# Reshaping a minibinder for a MarR family regulator

The target is a DNA-binding MarR family transcriptional regulator from Streptosporangiales.

Target sequence: MTVLRDEGLDVRELEVWRALQRAQVRVARHLEAELLVAHDLPLASYDVLMQLAEAPERRLRMNDLADRVLLSRSGLTRLIDRLQRDGLVAREACPSDARGLFAVLTPEGEVRLADATPTYLRGVRTQFLDPLSEEDLSRCRAMLAKLGLTEES

Starting binder sequence: SGMSPEDEEFMKEMEKLLKEVLEEYREAMGMSDEEFEEFWRFLRELLRKLSPKKAKKFIRRFAKFVEELEEER

Predicted starting complex, target first:
């Protein structure tokens, strides 16, 4: 039985896949630099603050937060330690789970997030959105919806 | 510009240092020559808008970020 050798991706498919990976990395490193320059705030720290601000009662269980920011639990622990030292996040015991902890956005964290958000949004616009037409954006949303990443239908 | 000769020399040293940190980032992330040159131009423009004190702070923070990235790998 001969195994078919053409089961891989074609040139265009591979090009699209690699470009998607490179696009995310490119946008992220520009955002990192701008946030560090303007706010002394790493991008991962901004992302944690943003996720907490969007959560009910401005808090998330540590496992839920790790899933949302795509970090390992150990990576998140180090980041939260840093944010707590800076007064931007607090840890609180979970009332329903004696072993569980919430990460909680502090008032200082809210202020810090609000101050940094215009820089973040301008970076997203400059590095990602400006070259895209409205048609491009609609197609992108449709594509991401097929991947289960947006609610557009 | 109004910047003293001493500050201009300091900022030249800061550009050199920033490029060295970017080379470490390149090794960690596997950047192509084109990606490196694009990001270097971007970083250099950001740096040139900073006072000497802010430039030093930025480079320290970026170097720390690169160090932590290498530790994750």
């Amino acid at each position: 039985m001969t195994v078919l050798r053409d089961e891989g991706l074609d040139v265009r498919e591979l090009e699209v896949w690699r470009a998607l990976q490179r696009a995310q990395v490119r946008v992220a490193r520009h955002l990192e630099a701008e946030l560090l320059v303007a706010h002394d705030l790493p991008l991962a720290s901004y992302d944690v603050l943003m996720q907490l601000a969007e959560a009910p009662e401005r808090r998330l269980r540590m496992n839920d937060l790790a899933d949302r920011v795509l970090l390992s639990r150990s990576g998140l622990t180090r980041l939260i330690d840093r944010l707590q030292r800076d007064g931007l996040v607090a840890r609180e015991a979970c009332p329903s789970d004696a072993r569980g902890l919430f990460a909680v956005l502090t008032p200082e964290g809210e202020v810090r997030l609000a101050d940094a958000t215009p820089t973040y949004l301008r970076g997203v616009r400059t590095q990602f959105l400006d070259p895209l037409s409205e048609e491009d954006l609609s197609r992108c949303r449709a594509m991401l919806a097929k991947l289960g990443l947006t609610e557009e239908s | 510009s109004g910047m003293s000769p001493e500050d201009e020399e300091f900022m030249k040293e800061m550009e050199k240092l920033l490029k060295e940190v970017l080379e470490e980032y390149r090794e960690a992330m596997g950047m192509s020559d084109e990606e490196f040159e694009e990001f270097w131009r971007f970083l250099r423009e950001l740096l040139r808008k900073l006072s000497p004190k802010k430039a030093k702070k930025f480079i320290r923070r970026f170097a720390k970020f690169v160090e932590e990235l290498e530790e994750e790998r």

Every structure here is predicted, and each verdict on binding is computed from the modelled interface rather than measured.

## Candidate 1

What does Y25D/R61S do to the starting binder, whose Tyr25 rests against target Arg29 and whose Arg61 meets target Leu36, Asp40 and Pro42?

Predicted binding is greatly reduced, and no reliable complex emerges. Losing the aromatic ring, the arginine's salt bridge to Asp40, or both could be responsible.

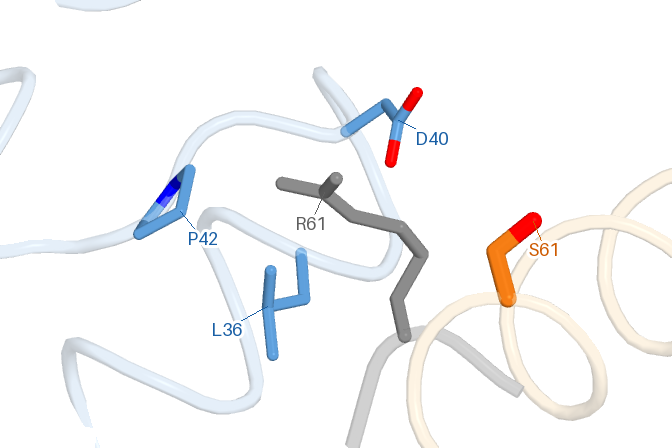
R61S is overlaid on the earlier pose, with the old side chain gray, the new one orange and target Leu36, Asp40 and Pro42 blue. In every panel, a dashed line is a polar contact in that particular model; the text follows the consensus of the predictions, so the two can differ.

## Candidate 2

How does M31Y fare, replacing a binder loop methionine that lies against target Arg29?

It ranks far lower than the start, with no dependable placement on the target. A rigid ring may fit poorly where flexible methionine can bend around the arginine.

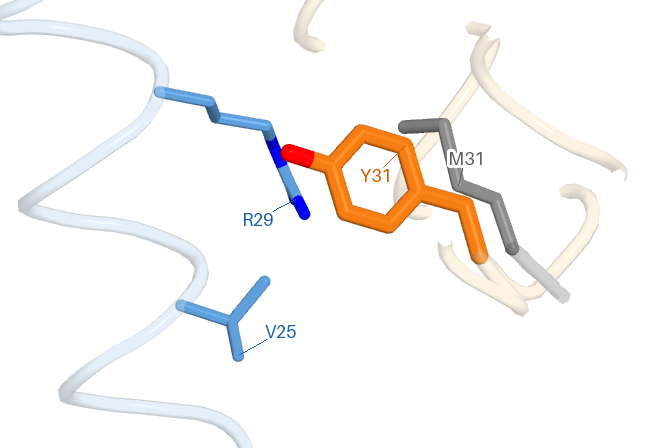
M31Y is superimposed on the earlier pose beside target Val25 and Arg29.

## Candidate 3

What if M31S puts a small polar residue at that same contact with target Arg29?

A weaker binder is expected, and its position is uncertain. Serine probably lacks methionine's nonpolar reach, although it costs less than tyrosine.

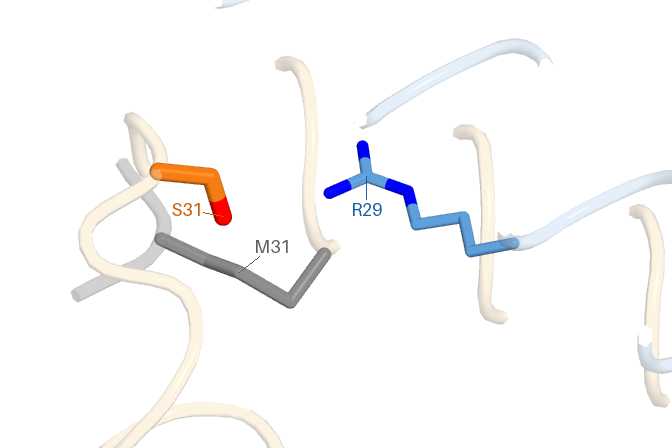
M31S is shown with target Arg29.

## Candidate 4

What comes of F36V/F39Y in the binder's second helix, where Phe36 has no consistent target contact and Phe39 leans on target Arg29 and His30?

Predicted binding is improved, making this the running best. Tyr39 keeps both contacts and adds a hydrogen bond to the backbone of target Arg29, a plausible benefit of its hydroxyl, though Val36, still without a steady contact, may contribute. Elsewhere, binder Phe65 gains packing against target Leu36 and Pro42, while salt bridges from binder Lys57 to target Asp40 and binder Glu72 to target Arg78 disappear.

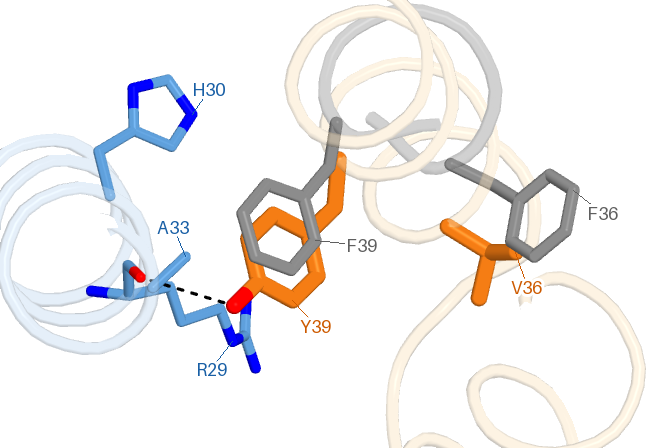
F36V/F39Y appears with target Arg29, His30 and Ala33.

## Candidate 5

With F36V/F39Y carried forward, how does Y39E/F65A compare, replacing the binder's new tyrosine and the phenylalanine covering target Glu32, Leu36 and Pro42?

It ranks far lower and yields no trustworthy pose. Removing rings from two helices probably strips away too much packing, but their shares cannot be separated.

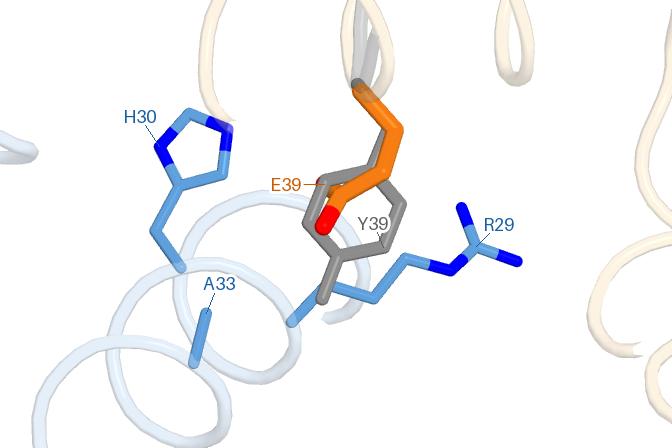
Y39E is laid onto the earlier pose near target Arg29, His30 and Ala33.

## Candidate 6

What follows from E35Q/L46I, given that binder Glu35 now pairs with target Arg29 and binder Leu46 sits against target Ala33 and Val37?

Predicted binding is sharply reduced, leaving the new contacts uncertain. Glutamine lacks the charge for a salt bridge, and isoleucine branches closer to the backbone than leucine, so either change could disturb the fit.

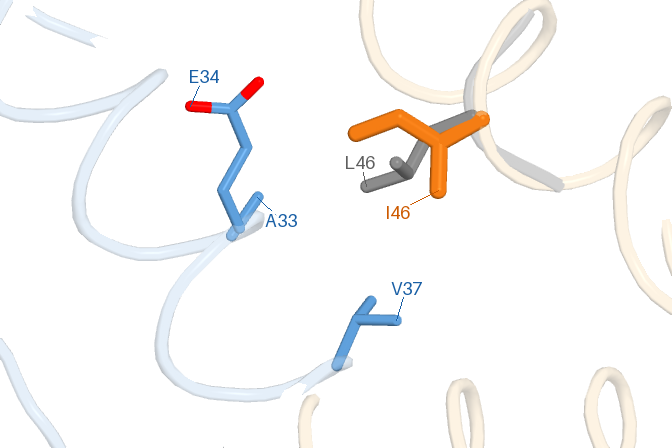
L46I is overlaid on the earlier pose with target Ala33, Glu34 and Val37.

## Candidate 7

Where does Y25S/Y39E rank, replacing two binder tyrosines that touch target Arg29, the second also meeting target His30?

It ranks lower than the running best. The binder shifts, and its Ser25 has no steady partner, while its Glu39 forms a salt bridge with target Arg29 and a hydrogen bond with His30. These polar links apparently cannot make up for the two rings.

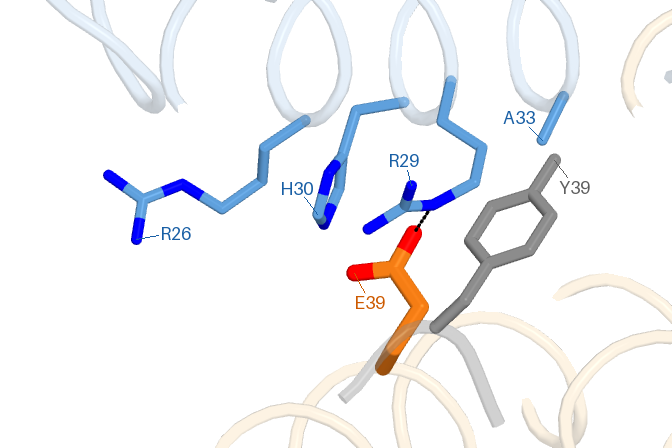
Y39E is shown among target Arg26, Arg29, His30 and Ala33.

## Candidate 8

What happens with F42M/R61M, when binder Phe42 contacts target His30 and Glu34, and binder Arg61 touches target Leu36 and pairs with Asp40?

A much weaker binder is expected, with no well-defined complex. Methionine offers neither a flat aromatic face nor a positive charge, and either loss might matter.

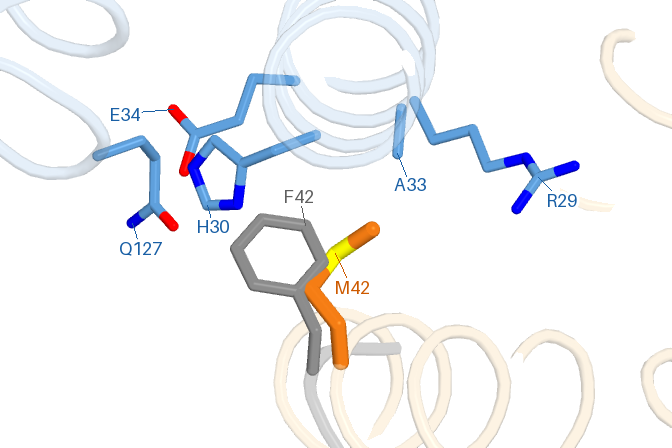
F42M appears with target Arg29, His30, Ala33, Glu34 and Gln127.

## Candidate 9

Binder Met11 has no regular target partner, Glu38 engages target Arg26 and His30, and binder Phe65 covers target Glu32, Leu36 and Pro42. What does M11L/E38D/F65Y do?

Predicted binding is reduced. In the binder, Leu11 gains no steady contact, and Tyr65 keeps its packing while adding a hydrogen bond to target Glu32. Binder Asp38 retains the salt bridge to target Arg26 but loses the hydrogen bond to His30. Aspartate's shorter reach or the cost of burying a hydroxyl could explain the decline.

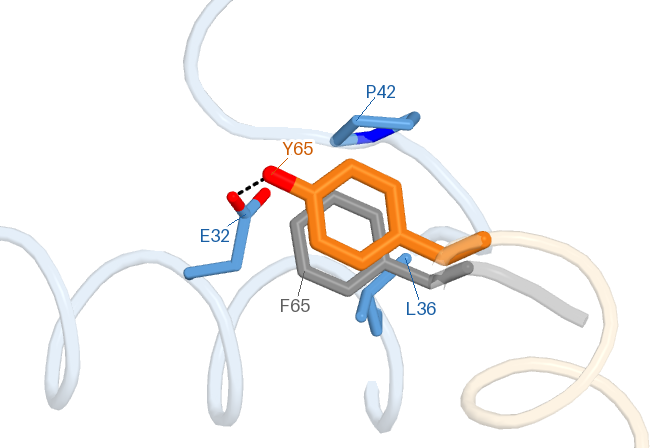
F65Y is shown against target Glu32, Leu36 and Pro42.

## Candidate 10

How does E72Q fare, where binder Glu72 has a backbone hydrogen bond with target Arg78 and a salt bridge with target Arg82?

Predicted binding is essentially unchanged, and the running best keeps glutamate. Gln72 preserves the hydrogen bond without the salt bridge, suggesting that this charge pair adds little.

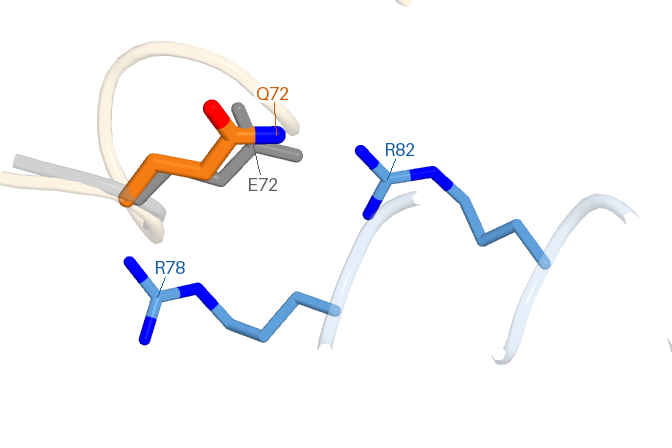
E72Q appears beside target Arg78 and Arg82.

## Candidate 11

What is the effect of L46K/F65Y, changing the binder's leucine at target Ala33 and Val37 and its phenylalanine at target Glu32, Leu36 and Pro42?

This candidate ranks far lower and cannot be placed reliably. Since candidate 9 holds a pose with F65Y, suspicion falls mainly on lysine's charge at a nonpolar patch.

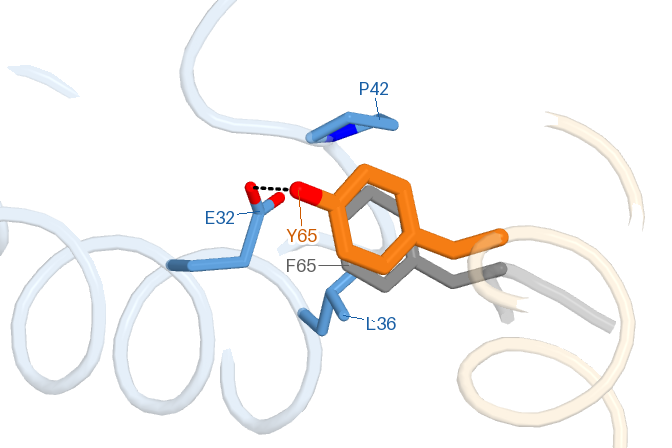
F65Y is drawn with target Glu32, Leu36 and Pro42.

## Candidate 12

What about L46A alone, which keeps the binder's side chain nonpolar opposite target Ala33 and Val37?

Predicted binding is greatly reduced, with no convincing pose. Nonpolar character seems insufficient here, probably because it takes leucine's length to reach these small target side chains.

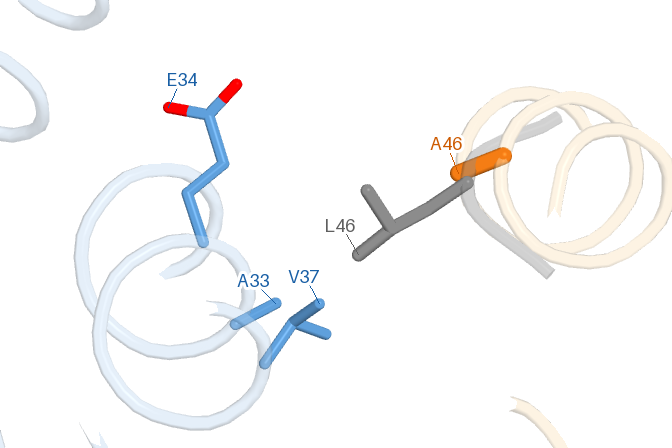
L46A is superimposed on the earlier pose near target Ala33, Glu34 and Val37.

## Candidate 13

Binder Tyr25 touches target Arg29, binder Glu34 has no stable target contact, and binder Phe42 meets the target's His30 and Glu34. How does Y25Q/E34R/F42T compare?

It is expected to be a far weaker binder, and its contacts are unresolved. Trading two rings for smaller polar groups likely removes useful packing, though the charge reversal may also count.

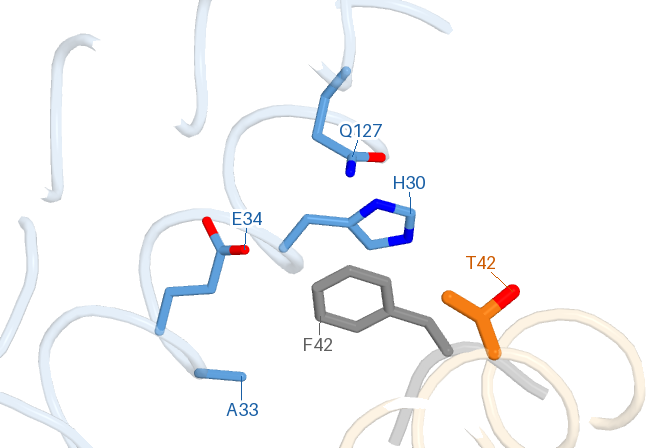
F42T is laid onto the earlier pose with target His30, Ala33, Glu34 and Gln127.

## Candidate 14

What results from L46E/E68K, where binder Leu46 rests on target Ala33 and Val37, and binder Glu68 only grazes target Arg82?

The pair ranks far lower, without a credible bound arrangement. Glutamate probably suits the nonpolar patch poorly, and lysine may be repelled by the arginine.

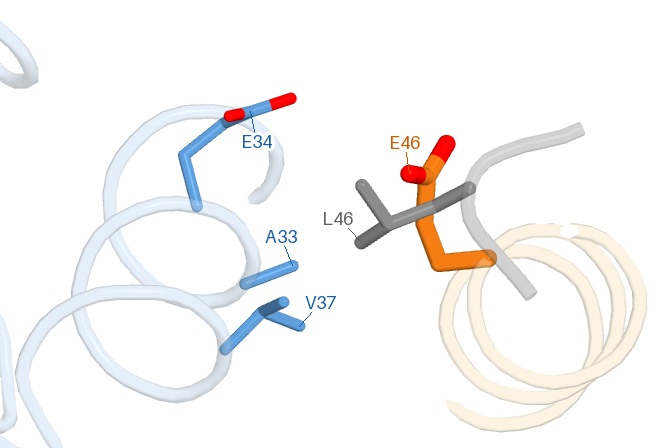
L46E is shown with target Ala33, Glu34 and Val37.

## Candidate 15

How does the binder respond to F58K, at a third-helix residue that lies against target Val37?

Its predicted binding is severely reduced, and its placement becomes uncertain. A flexible, charged lysine is probably a poor substitute for a broad hydrophobic ring over valine.

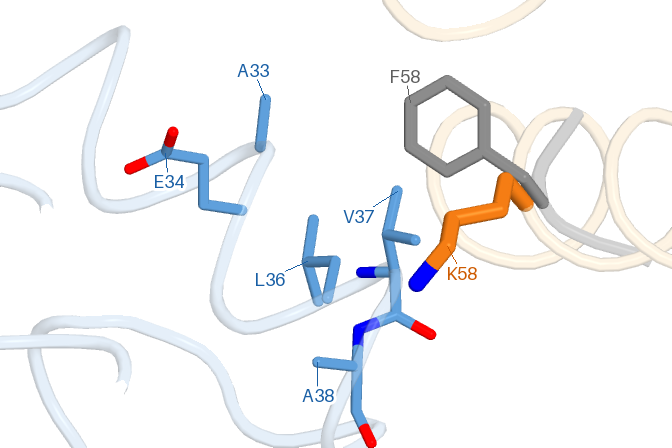
F58K is overlaid on the earlier pose among target Ala33, Glu34, Leu36, Val37 and Ala38.

## Candidate 16

Binder Glu38 engages target Arg26 and His30, while binder Leu43 and Phe62 just brush target Ala33 and Leu36, respectively. What does E38D/L43R/F62E bring?

A much weaker binder is predicted, with no settled pose. Charges at two hydrophobic positions may disrupt packing between the binder's own helices, and the shorter aspartate may add to the cost.

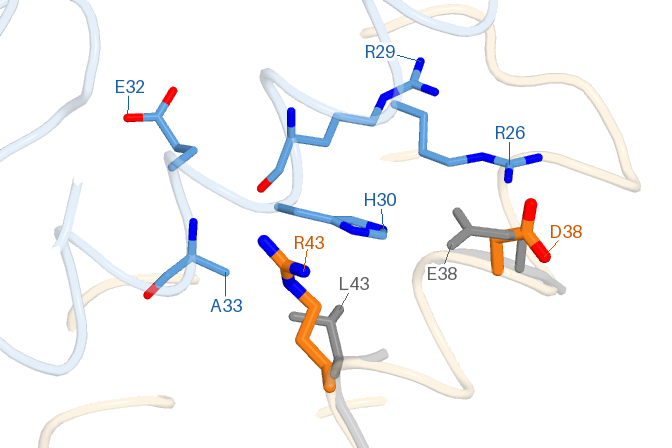
E38D/L43R is superimposed on the earlier pose with target Arg26, Arg29, His30, Glu32 and Ala33.

## Candidate 17

What does E68Y do at the binder glutamate that skims target Arg82?

Predicted binding is improved, and the change joins the running best. Tyr68 lies against Arg82, plausibly because an aromatic face suits arginine's flat, charged end. Binder Arg61 trades its packing with target Leu36 and salt bridge with Asp40 for hydrogen bonds to the backbone of target Leu36 and Val37, while binder Lys64 now pairs with Asp40.

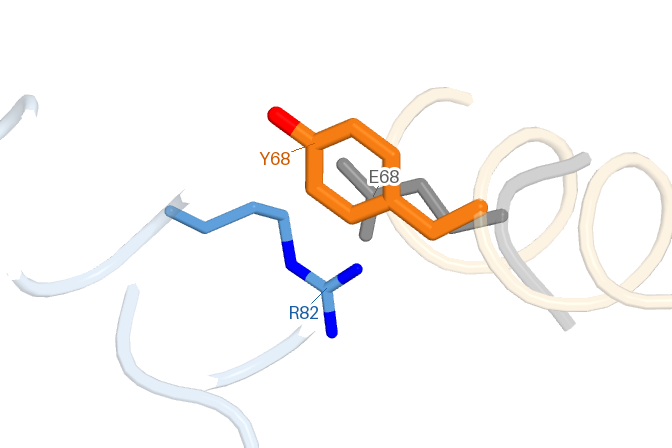
E68Y appears next to target Arg82.

## Candidate 18

Where does A28I/K54E/E67R rank, given that none of these binder positions is in steady contact with the target?

It ranks higher and becomes the running best. The new residues make no lasting target contacts either, so the contacts do not explain the gain.

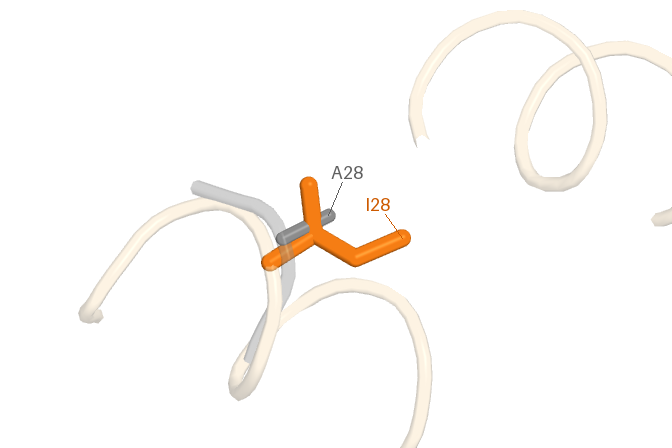
A28I is shown with no target residue near enough to draw.

## What the predictions favor

Candidate 18 is the best overall, carrying A28I/F36V/F39Y/K54E/E67R/E68Y. It ranks far higher than the start, and its interface is predicted with confidence.

Final binder sequence: SGMSPEDEEFMKEMEKLLKEVLEEYREIMGMSDEEVEEYWRFLRELLRKLSPKEAKKFIRRFAKFVRYLEEER

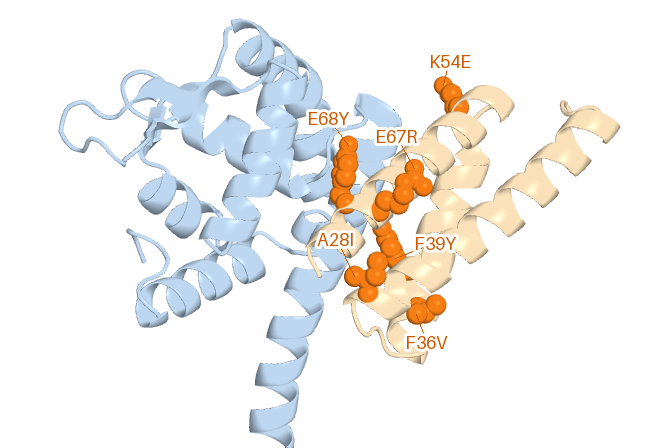
The whole final complex shows the target in pale blue, the binder in pale orange and side chains that differ from the start as orange spheres.

The predictions favor substantial hydrophobic side chains over target Ala33, Leu36 and Val37, supplied by binder Leu46 and Phe58, with Leu50 alongside. Around target Arg29 and His30, they favor the binder's flexible Met31 and aromatic Tyr25, Tyr39 and Phe42, with Tyr39 also bonding to the target backbone. Binder Phe65 covers target Glu32, Leu36 and Pro42, and binder Tyr68 suits target Arg82. Single changes support the choices at binder positions 31, 46, 58 and 68; the rest are inferred from contacts or combined changes.

The favored polar contacts pair binder Glu35 and Glu38 with target Arg29 and Arg26, and put binder Arg61 and Lys64 near target Asp40. The charge on binder Glu72 appears dispensable. The predictions argue against shrinking binder Leu46, replacing its Met31 with serine or tyrosine, removing interface rings, or putting charges into its hydrophobic positions.